The target is a bacterial PIN domain-containing protein, possibly just one domain of it. Its binding site comprises a short loop, a helical stretch with exposed hydrophobic side chains, and an acidic segment near the C-terminus.

Target sequence: MKRKVYIETSVISYLTARPSKSILGTAHQQITLAWWETRSQYDLVVSELVLRECGAGDPDAAKKRLTMLNDVPLILITEQALDIANSLIAKGIVPAKAAEDALHIAISTSNRIDYLLTWNCWHIANPEMQRGISAHLDDIGLSLPFICTPEELLGEEDVE

Starting minibinder, 63 residues: SRLFGFPPESIETLRSLAKVFQRGARANGDPSLDPAIAKMRAELRGFIESPADIDSLIAHLLQ

Predicted starting complex, target first:
Amino acid sequence: MKRKVYIETSVISYLTARPSKSILGTAHQQITLAWWETRSQYDLVVSELVLRECGAGDPDAAKKRLTMLNDVPLILITEQALDIANSLIAKGIVPAKAAEDALHIAISTSNRIDYLLTWNCWHIANPEMQRGISAHLDDIGLSLPFICTPEELLGEEDVE
Amino acid sequence: SRLFGFPPESIETLRSLAKVFQRGARANGDPSLDPAIAKMRAELRGFIESPADIDSLIAHLLQ
Repeated sequence: MKRKVYIETSVISYLTARPSKSILGTAHQQITLAWWETRSQYDLVVSELVLRECGAGDPDAAKKRLTMLNDVPLILITEQALDIANSLIAKGIVPAKAAEDALHIAISTSNRIDYLLTWNCWHIANPEMQRGISAHLDDIGLSLPFICTPEELLGEEDVE
Repeated sequence: SRLFGFPPESIETLRSLAKVFQRGARANGDPSLDPAIAKMRAELRGFIESPADIDSLIAHLLQ
């Protein structure tokens, strides 16, 4: 069975962005495109939160992002996901300014996703924050998905 | 610390870009480093003025 990958908005943004003016932005764009070419190895999903984030801002840019997702199945934002996200914020495990990141994590967890794919390492991939999130999830019998970047997922030799 | 004016996390991203170019060359049937070196040189030319510094950085990124 293919691994399930939840695609967070930052990944879609790099797939459709205009060429970057910086070498590091260019590198992120090229790495993301290279990963996208391997996507047949995975079952890709997004949530309504990703669609809403992709639909925001400039209409032409939003159209490009949403077009990339035409064939990507939509997973549910469950009541459990909302409860998890609210608890993470209320307990101070995730700062209130990162509420959307908490919701991406909660949606991925409640839908038993294998990989949460994102470039947003500051709020999602932060090890100390992940430890706090994992402890909370363990208390309710859930497990944090593997949070990784396109760079990290591309570098994995043994794709399961 | 910095290498060629880049912090360590930026160097690792550039290393990953070089690996992406290597994978592309291998997929096209060329196991050599030459296509990755050429692509990296083209990308770096707009950001590093010295060709010798470019080649030194590429050598570092590829091992």

The binder's first helix initially lay along target L24, A27, Q30, I31 and A34 and reached E151 and L154, while its second helix and two loops gathered around target I23. All structures and binding effects described here were computed, not measured. Each mutant was made from, and compared with, the best design so far, called the template.

## Mutant 1: V20M

Binder V20, in the first helix, rested against target I31 and A34. The predicted verdict on methionine was strongly destabilizing for binding. The complex could not be modelled reliably; perhaps the longer side chain did not fit between the helices.

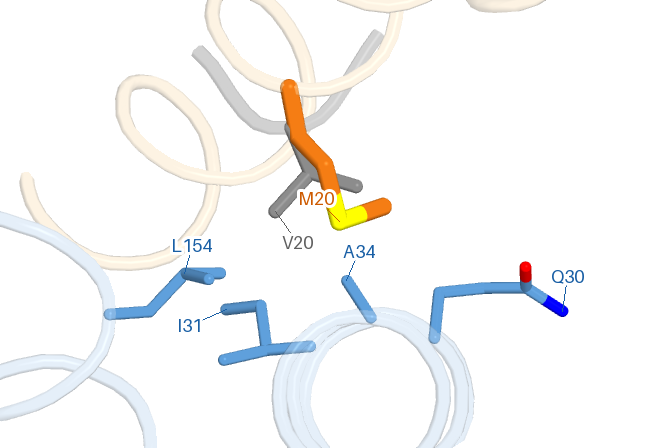
V20M near target Q30, I31, A34 and L154, with the old side chain gray, the new one orange and target residues blue. Here and below, any dashes link polar atoms that lie close in one sampled model; some don't hold up in repeat predictions, and the text doesn't count them.

## Mutant 2: P31R

Binder P31 sat in a loop with no persistent target contact. For binding, P31R was predicted to be inconsequential. The arginine found no partner either, and the template was unchanged.

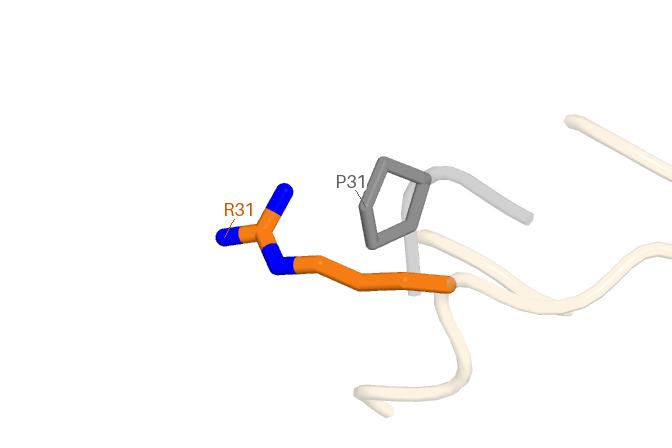
P31R, with no target residue close enough to draw.

## Mutant 3: G24R/F47N

Binder G24, in the first helix, had no lasting contact, while loop residue F47 covered target K21, S22 and I23. The pair was expected to improve binding greatly and became the template. R24 hydrogen-bonded to target Q30 and formed a salt bridge with E37, whereas N47 touched only I23. The arginine's new interactions are a plausible explanation, though the swaps were not separated.

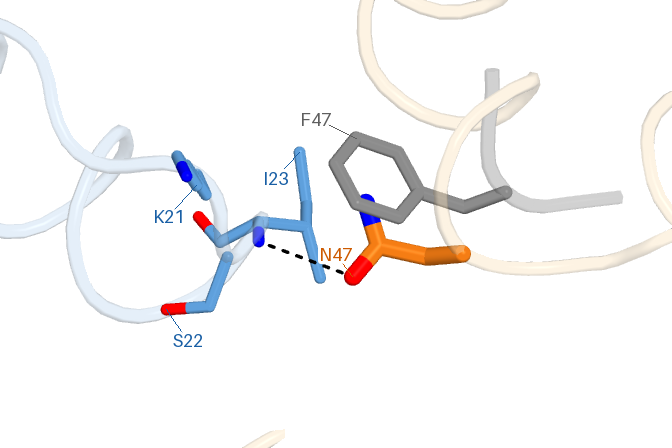
F47N beside target K21, S22 and I23.

## Mutant 4: S10F/E43F

Binder S10, in the first helix, touched target L24, and E43, in the second, touched target I23. The change was computed to be strongly destabilizing for binding. F10 met target I23 and L24, and F43 met I23, T26 and A27, but binder L14 and L44 lost their hold on this patch. The rings may have displaced existing packing.

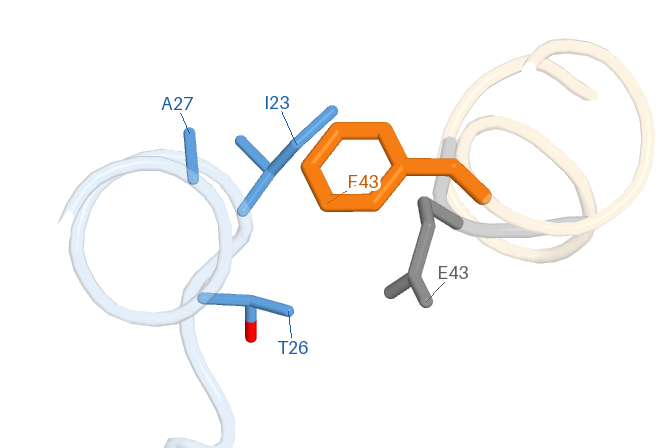
E43F beside target I23, T26 and A27.

## Mutant 5: R23V/N47F

Binder R23, in the first helix, made a salt bridge with target D158, and N47 lay against target I23. For predicted binding, the pair was very harmful. No reliable arrangement emerged, so the lost charge pair is only a possible cause.

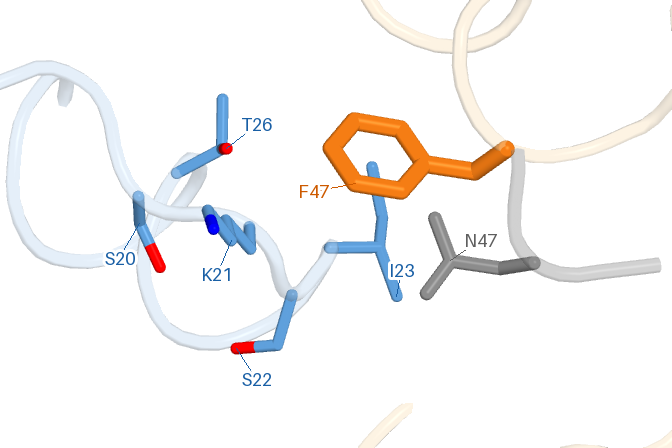
N47F near target S20, K21, S22, I23 and T26.

## Mutant 6: L44F

Binder L44, in the second helix, leaned on target I23. L44F was expected to leave binding about as it was, and was not kept. Phenylalanine touched the same isoleucine, apparently gaining nothing from its extra bulk.

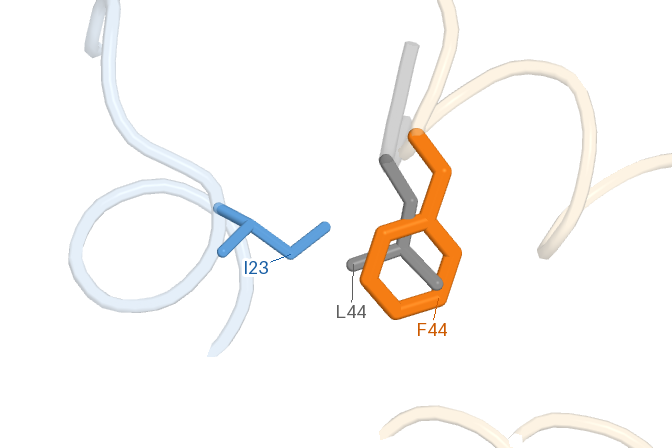
L44F beside target I23.

## Mutant 7: L17F/R23H

In the binder's first helix, L17 sat against target A27 and Q30, and R23 paired with target D158. The modelled effect was severely destabilizing for binding, and the binder's placement became uncertain. Crowding by the ring or loss of the salt bridge could have been responsible.

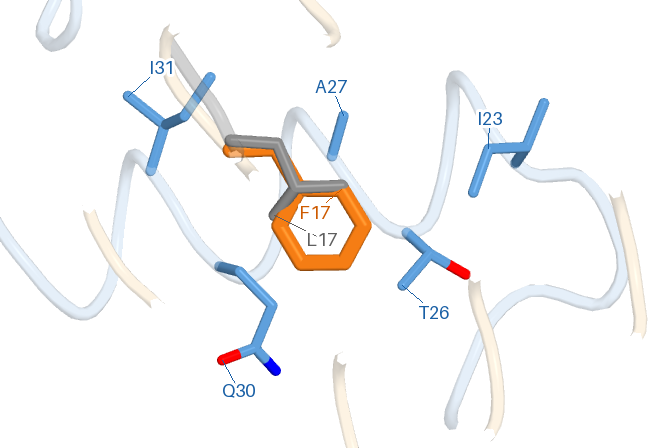
L17F among target I23, T26, A27, Q30 and I31.

## Mutant 8: F6I

F6, in the binder's N-terminal loop, contacted target I23. For binding, F6I was predicted to be harmful. The new side chain made no sustained contact, suggesting that a shorter, beta-branched residue could not reach the target from here.

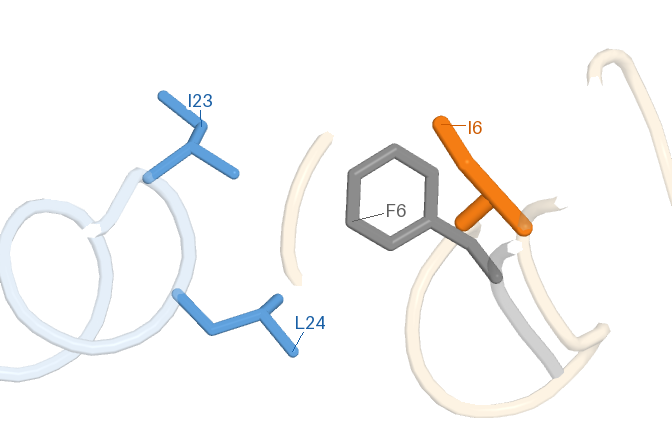
F6I near target I23 and L24.

## Mutant 9: S10E

Binder S10 lay against target L24. S10E was expected to improve binding and joined the template. Glutamate still touched L24; elsewhere, binder V20 picked up target Q30, and binder R23 lost its salt bridge to D158. These contacts do not readily explain the gain.

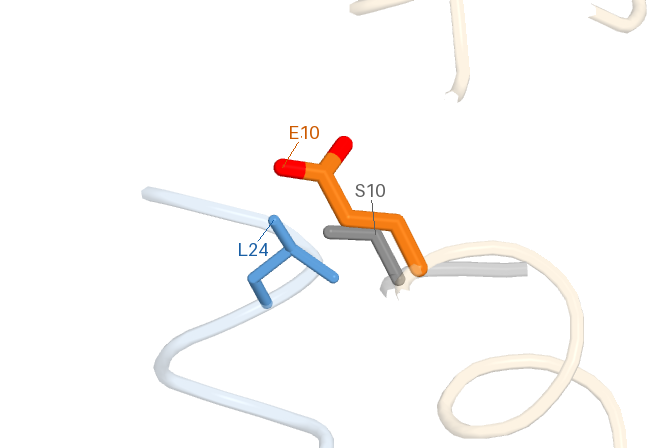
S10E beside target L24.

## Mutant 10: E43V

Binder E43 reached target I23 from the second helix. Valine was predicted to be strongly destabilizing for binding, and left no dependable model of the complex. Its branched, nonpolar side chain may suit neither the helix nor this edge of the interface.

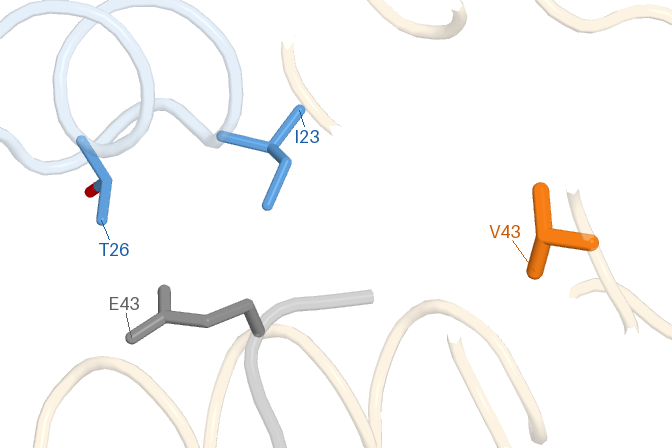
E43V near target I23 and T26, with the mutant laid onto the template's pose.

## Mutant 11: S16R/N47F

Binder S16, in the first helix, touched target I31 and hydrogen-bonded to E151, while N47 touched target I23. For predicted binding, the pair was beneficial, and both swaps entered the template. R16 formed a salt bridge with E151, and F47 spread across target K21, S22, I23 and T26.

The binder shifted: its E10 moved from target L24 to I23, its T13 engaged both, and its V20 left Q30 and A34. Charge pairing and broader aromatic packing probably contributed in unknown shares. Since N47F was accommodated here, R23V looks the likelier culprit in mutant 5.

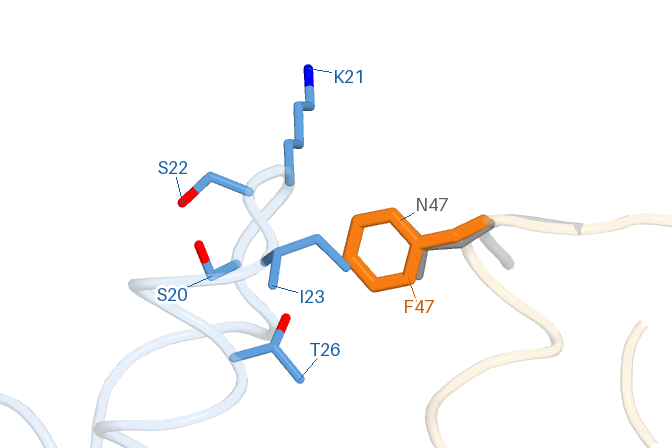
N47F near target S20, K21, S22, I23 and T26, with the old binder laid onto the new pose.

## Mutant 12: T13A/R24M

In the binder's first helix, T13 contacted target I23 and L24, and R24 now lay along target A34 and T38. The swaps were expected to weaken binding sharply. No bound position could be trusted; trimming the threonine's packing surface, removing the arginine's charge, or both may have mattered.

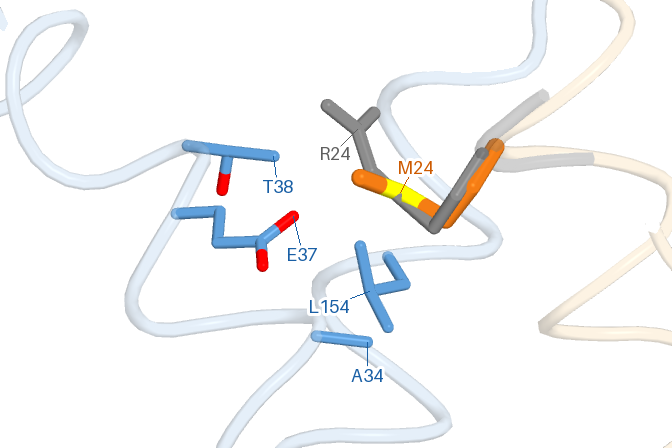
R24M near target A34, E37, T38 and L154.

## Mutant 13: R16K/F47M

Binder R16 paired with target E151, and F47 covered target K21, S22, I23 and T26. The computed verdict was strongly destabilizing for binding. K16 touched target I31 and hydrogen-bonded to the backbone of E151 and L154, while M47 retained only I23. The binder shifted, moving its E10 to target L24 and its T13 to E151. Keeping charge and hydrophobicity was apparently insufficient without the salt bridge and broad ring.

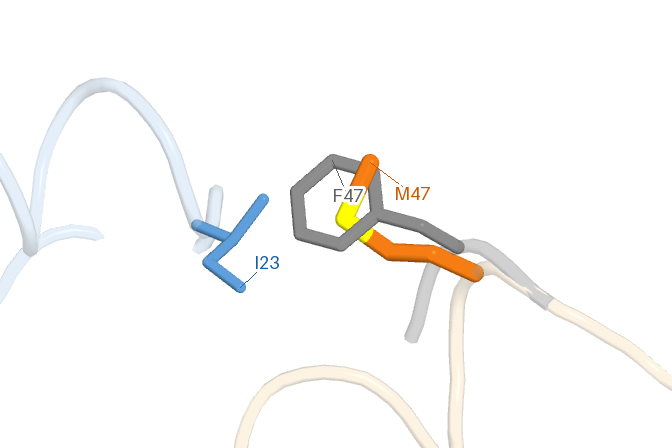
F47M beside target I23, with the old binder laid onto the new pose.

## Mutant 14: R24T

Binder R24 rested on target A34 and T38. For binding, R24T was predicted to be very harmful. No convincing complex resulted, but this single swap isolated the arginine, whose length and charge probably suit the acidic surroundings.

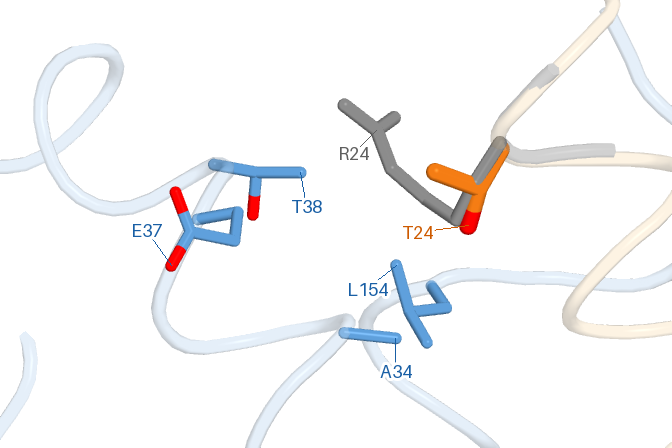
R24T near target A34, E37, T38 and L154.

## Mutant 15: F6L/P35V

Binder F6 touched target I23, while P35, in the second helix, had no regular partner. The pair was expected to leave binding essentially unchanged and was set aside. L6 kept the I23 contact, and V35 stayed off the interface. Leucine branches farther from the backbone than isoleucine, which may explain its better reach.

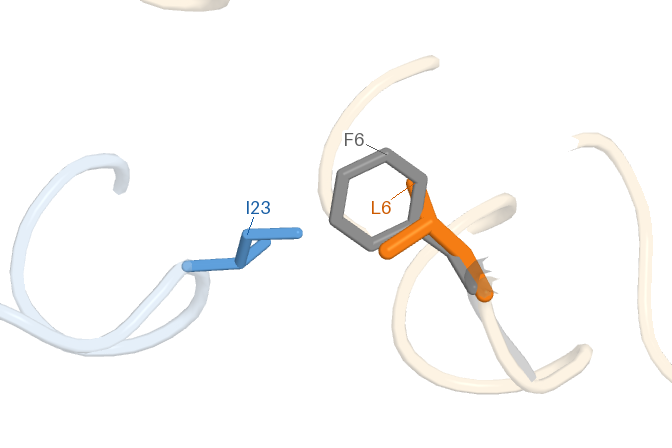
F6L beside target I23.

## Mutant 16: E10N/E43H

Binder E10 touched target I23, while E43 lay against target T26 and Q30, hydrogen-bonding to the latter. The change was modelled as strongly destabilizing for binding. Without a trustworthy structure, the contacts offer no explanation, and neither swap can be singled out.

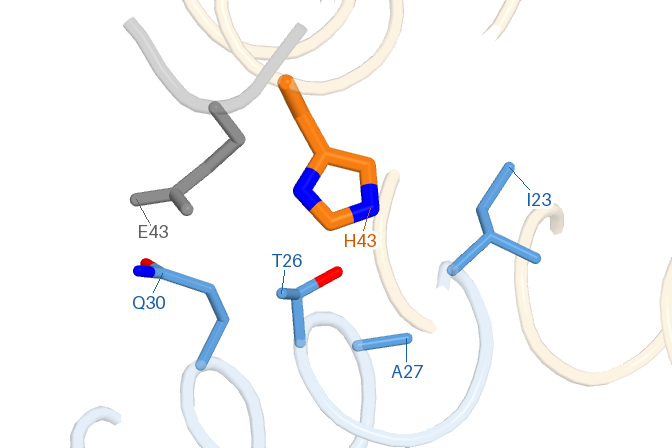
E43H near target I23, T26, A27 and Q30.

## Mutant 17: E43N

Binder E43 still contacted target T26 and hydrogen-bonded to Q30. For predicted binding, E43N was beneficial, and it was carried forward. Asparagine touched both residues without the hydrogen bond. A compact, neutral amide may cost less to shield from water than a carboxylate, though the contacts alone do not explain the gain.

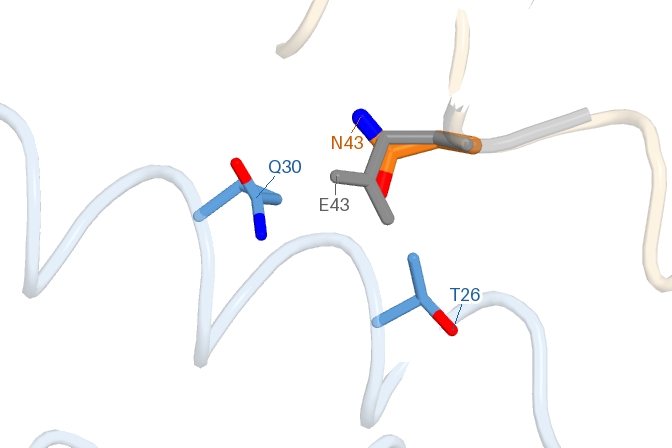
E43N beside target T26 and Q30.

## Mutant 18: R16G/F47T

Binder R16 held its salt bridge to target E151, and F47 spanned target K21, S22, I23 and T26. The swaps were expected to weaken binding. G16 only grazed target I31 and E151, and T47 scarcely reached I23. The binder slid toward target L24 and A34, pulling its F6, E10 and T13 off I23. Losing two large side chains presumably loosened its anchoring.

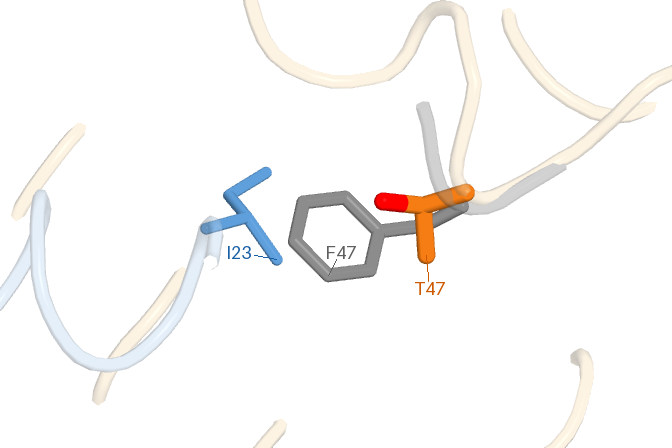
F47T near target I23, with the old binder laid onto the new pose.

## Mutant 19: F6W/R23N

Binder F6 touched target I23, and R23 rested against target D158. The predicted verdict was strongly destabilizing for binding, with no well-defined complex. Tryptophan may have been too bulky, or asparagine too short to reach the acidic segment.

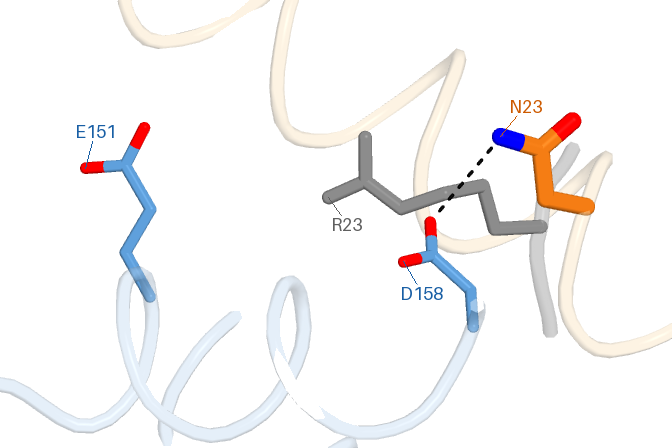
R23N near target E151 and D158.

## The best design and what the target favors

Mutant 17 was the best overall, with far better predicted binding than the start and a confidently modelled interface. It carried S10E/S16R/G24R/E43N, position 47 having returned to phenylalanine.

Final sequence: SRLFGFPPEEIETLRRLAKVFQRRARANGDPSLDPAIAKMRANLRGFIESPADIDSLIAHLLQ

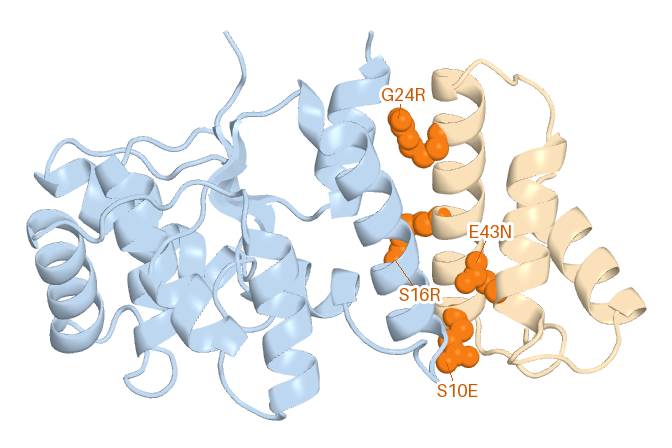
The final complex, with the target pale blue, the binder pale orange and side chains that differ from the start as orange spheres.

The predictions favor a binder that surrounds target I23. Binder F6, E10, T13, L14 and F47 all contacted it, with the F47 ring extending over the neighboring loop and T26. Position 6 appears to need hydrophobic reach, from phenylalanine or leucine, and position 10 did better with glutamate than serine. Binder L17 and F21 continued the packing along target A27 and Q30, while position 43 did best with a small, neutral asparagine against T26 and Q30.

Toward the target's acidic segment, the predictions favor long, positive side chains: binder R16 paired with E151, R23 lay against D158, and R24 ended up bridging to D158 while resting on A34. Of these, only R24 was tested alone.

The clearest swaps to avoid in the binder are V20M, R24T, E43V and, less severely, F6I. Paired swaps also argue, less certainly, against adding aromatic bulk at positions 6, 10, 17 and 43, trimming T13, or replacing R16 or R23.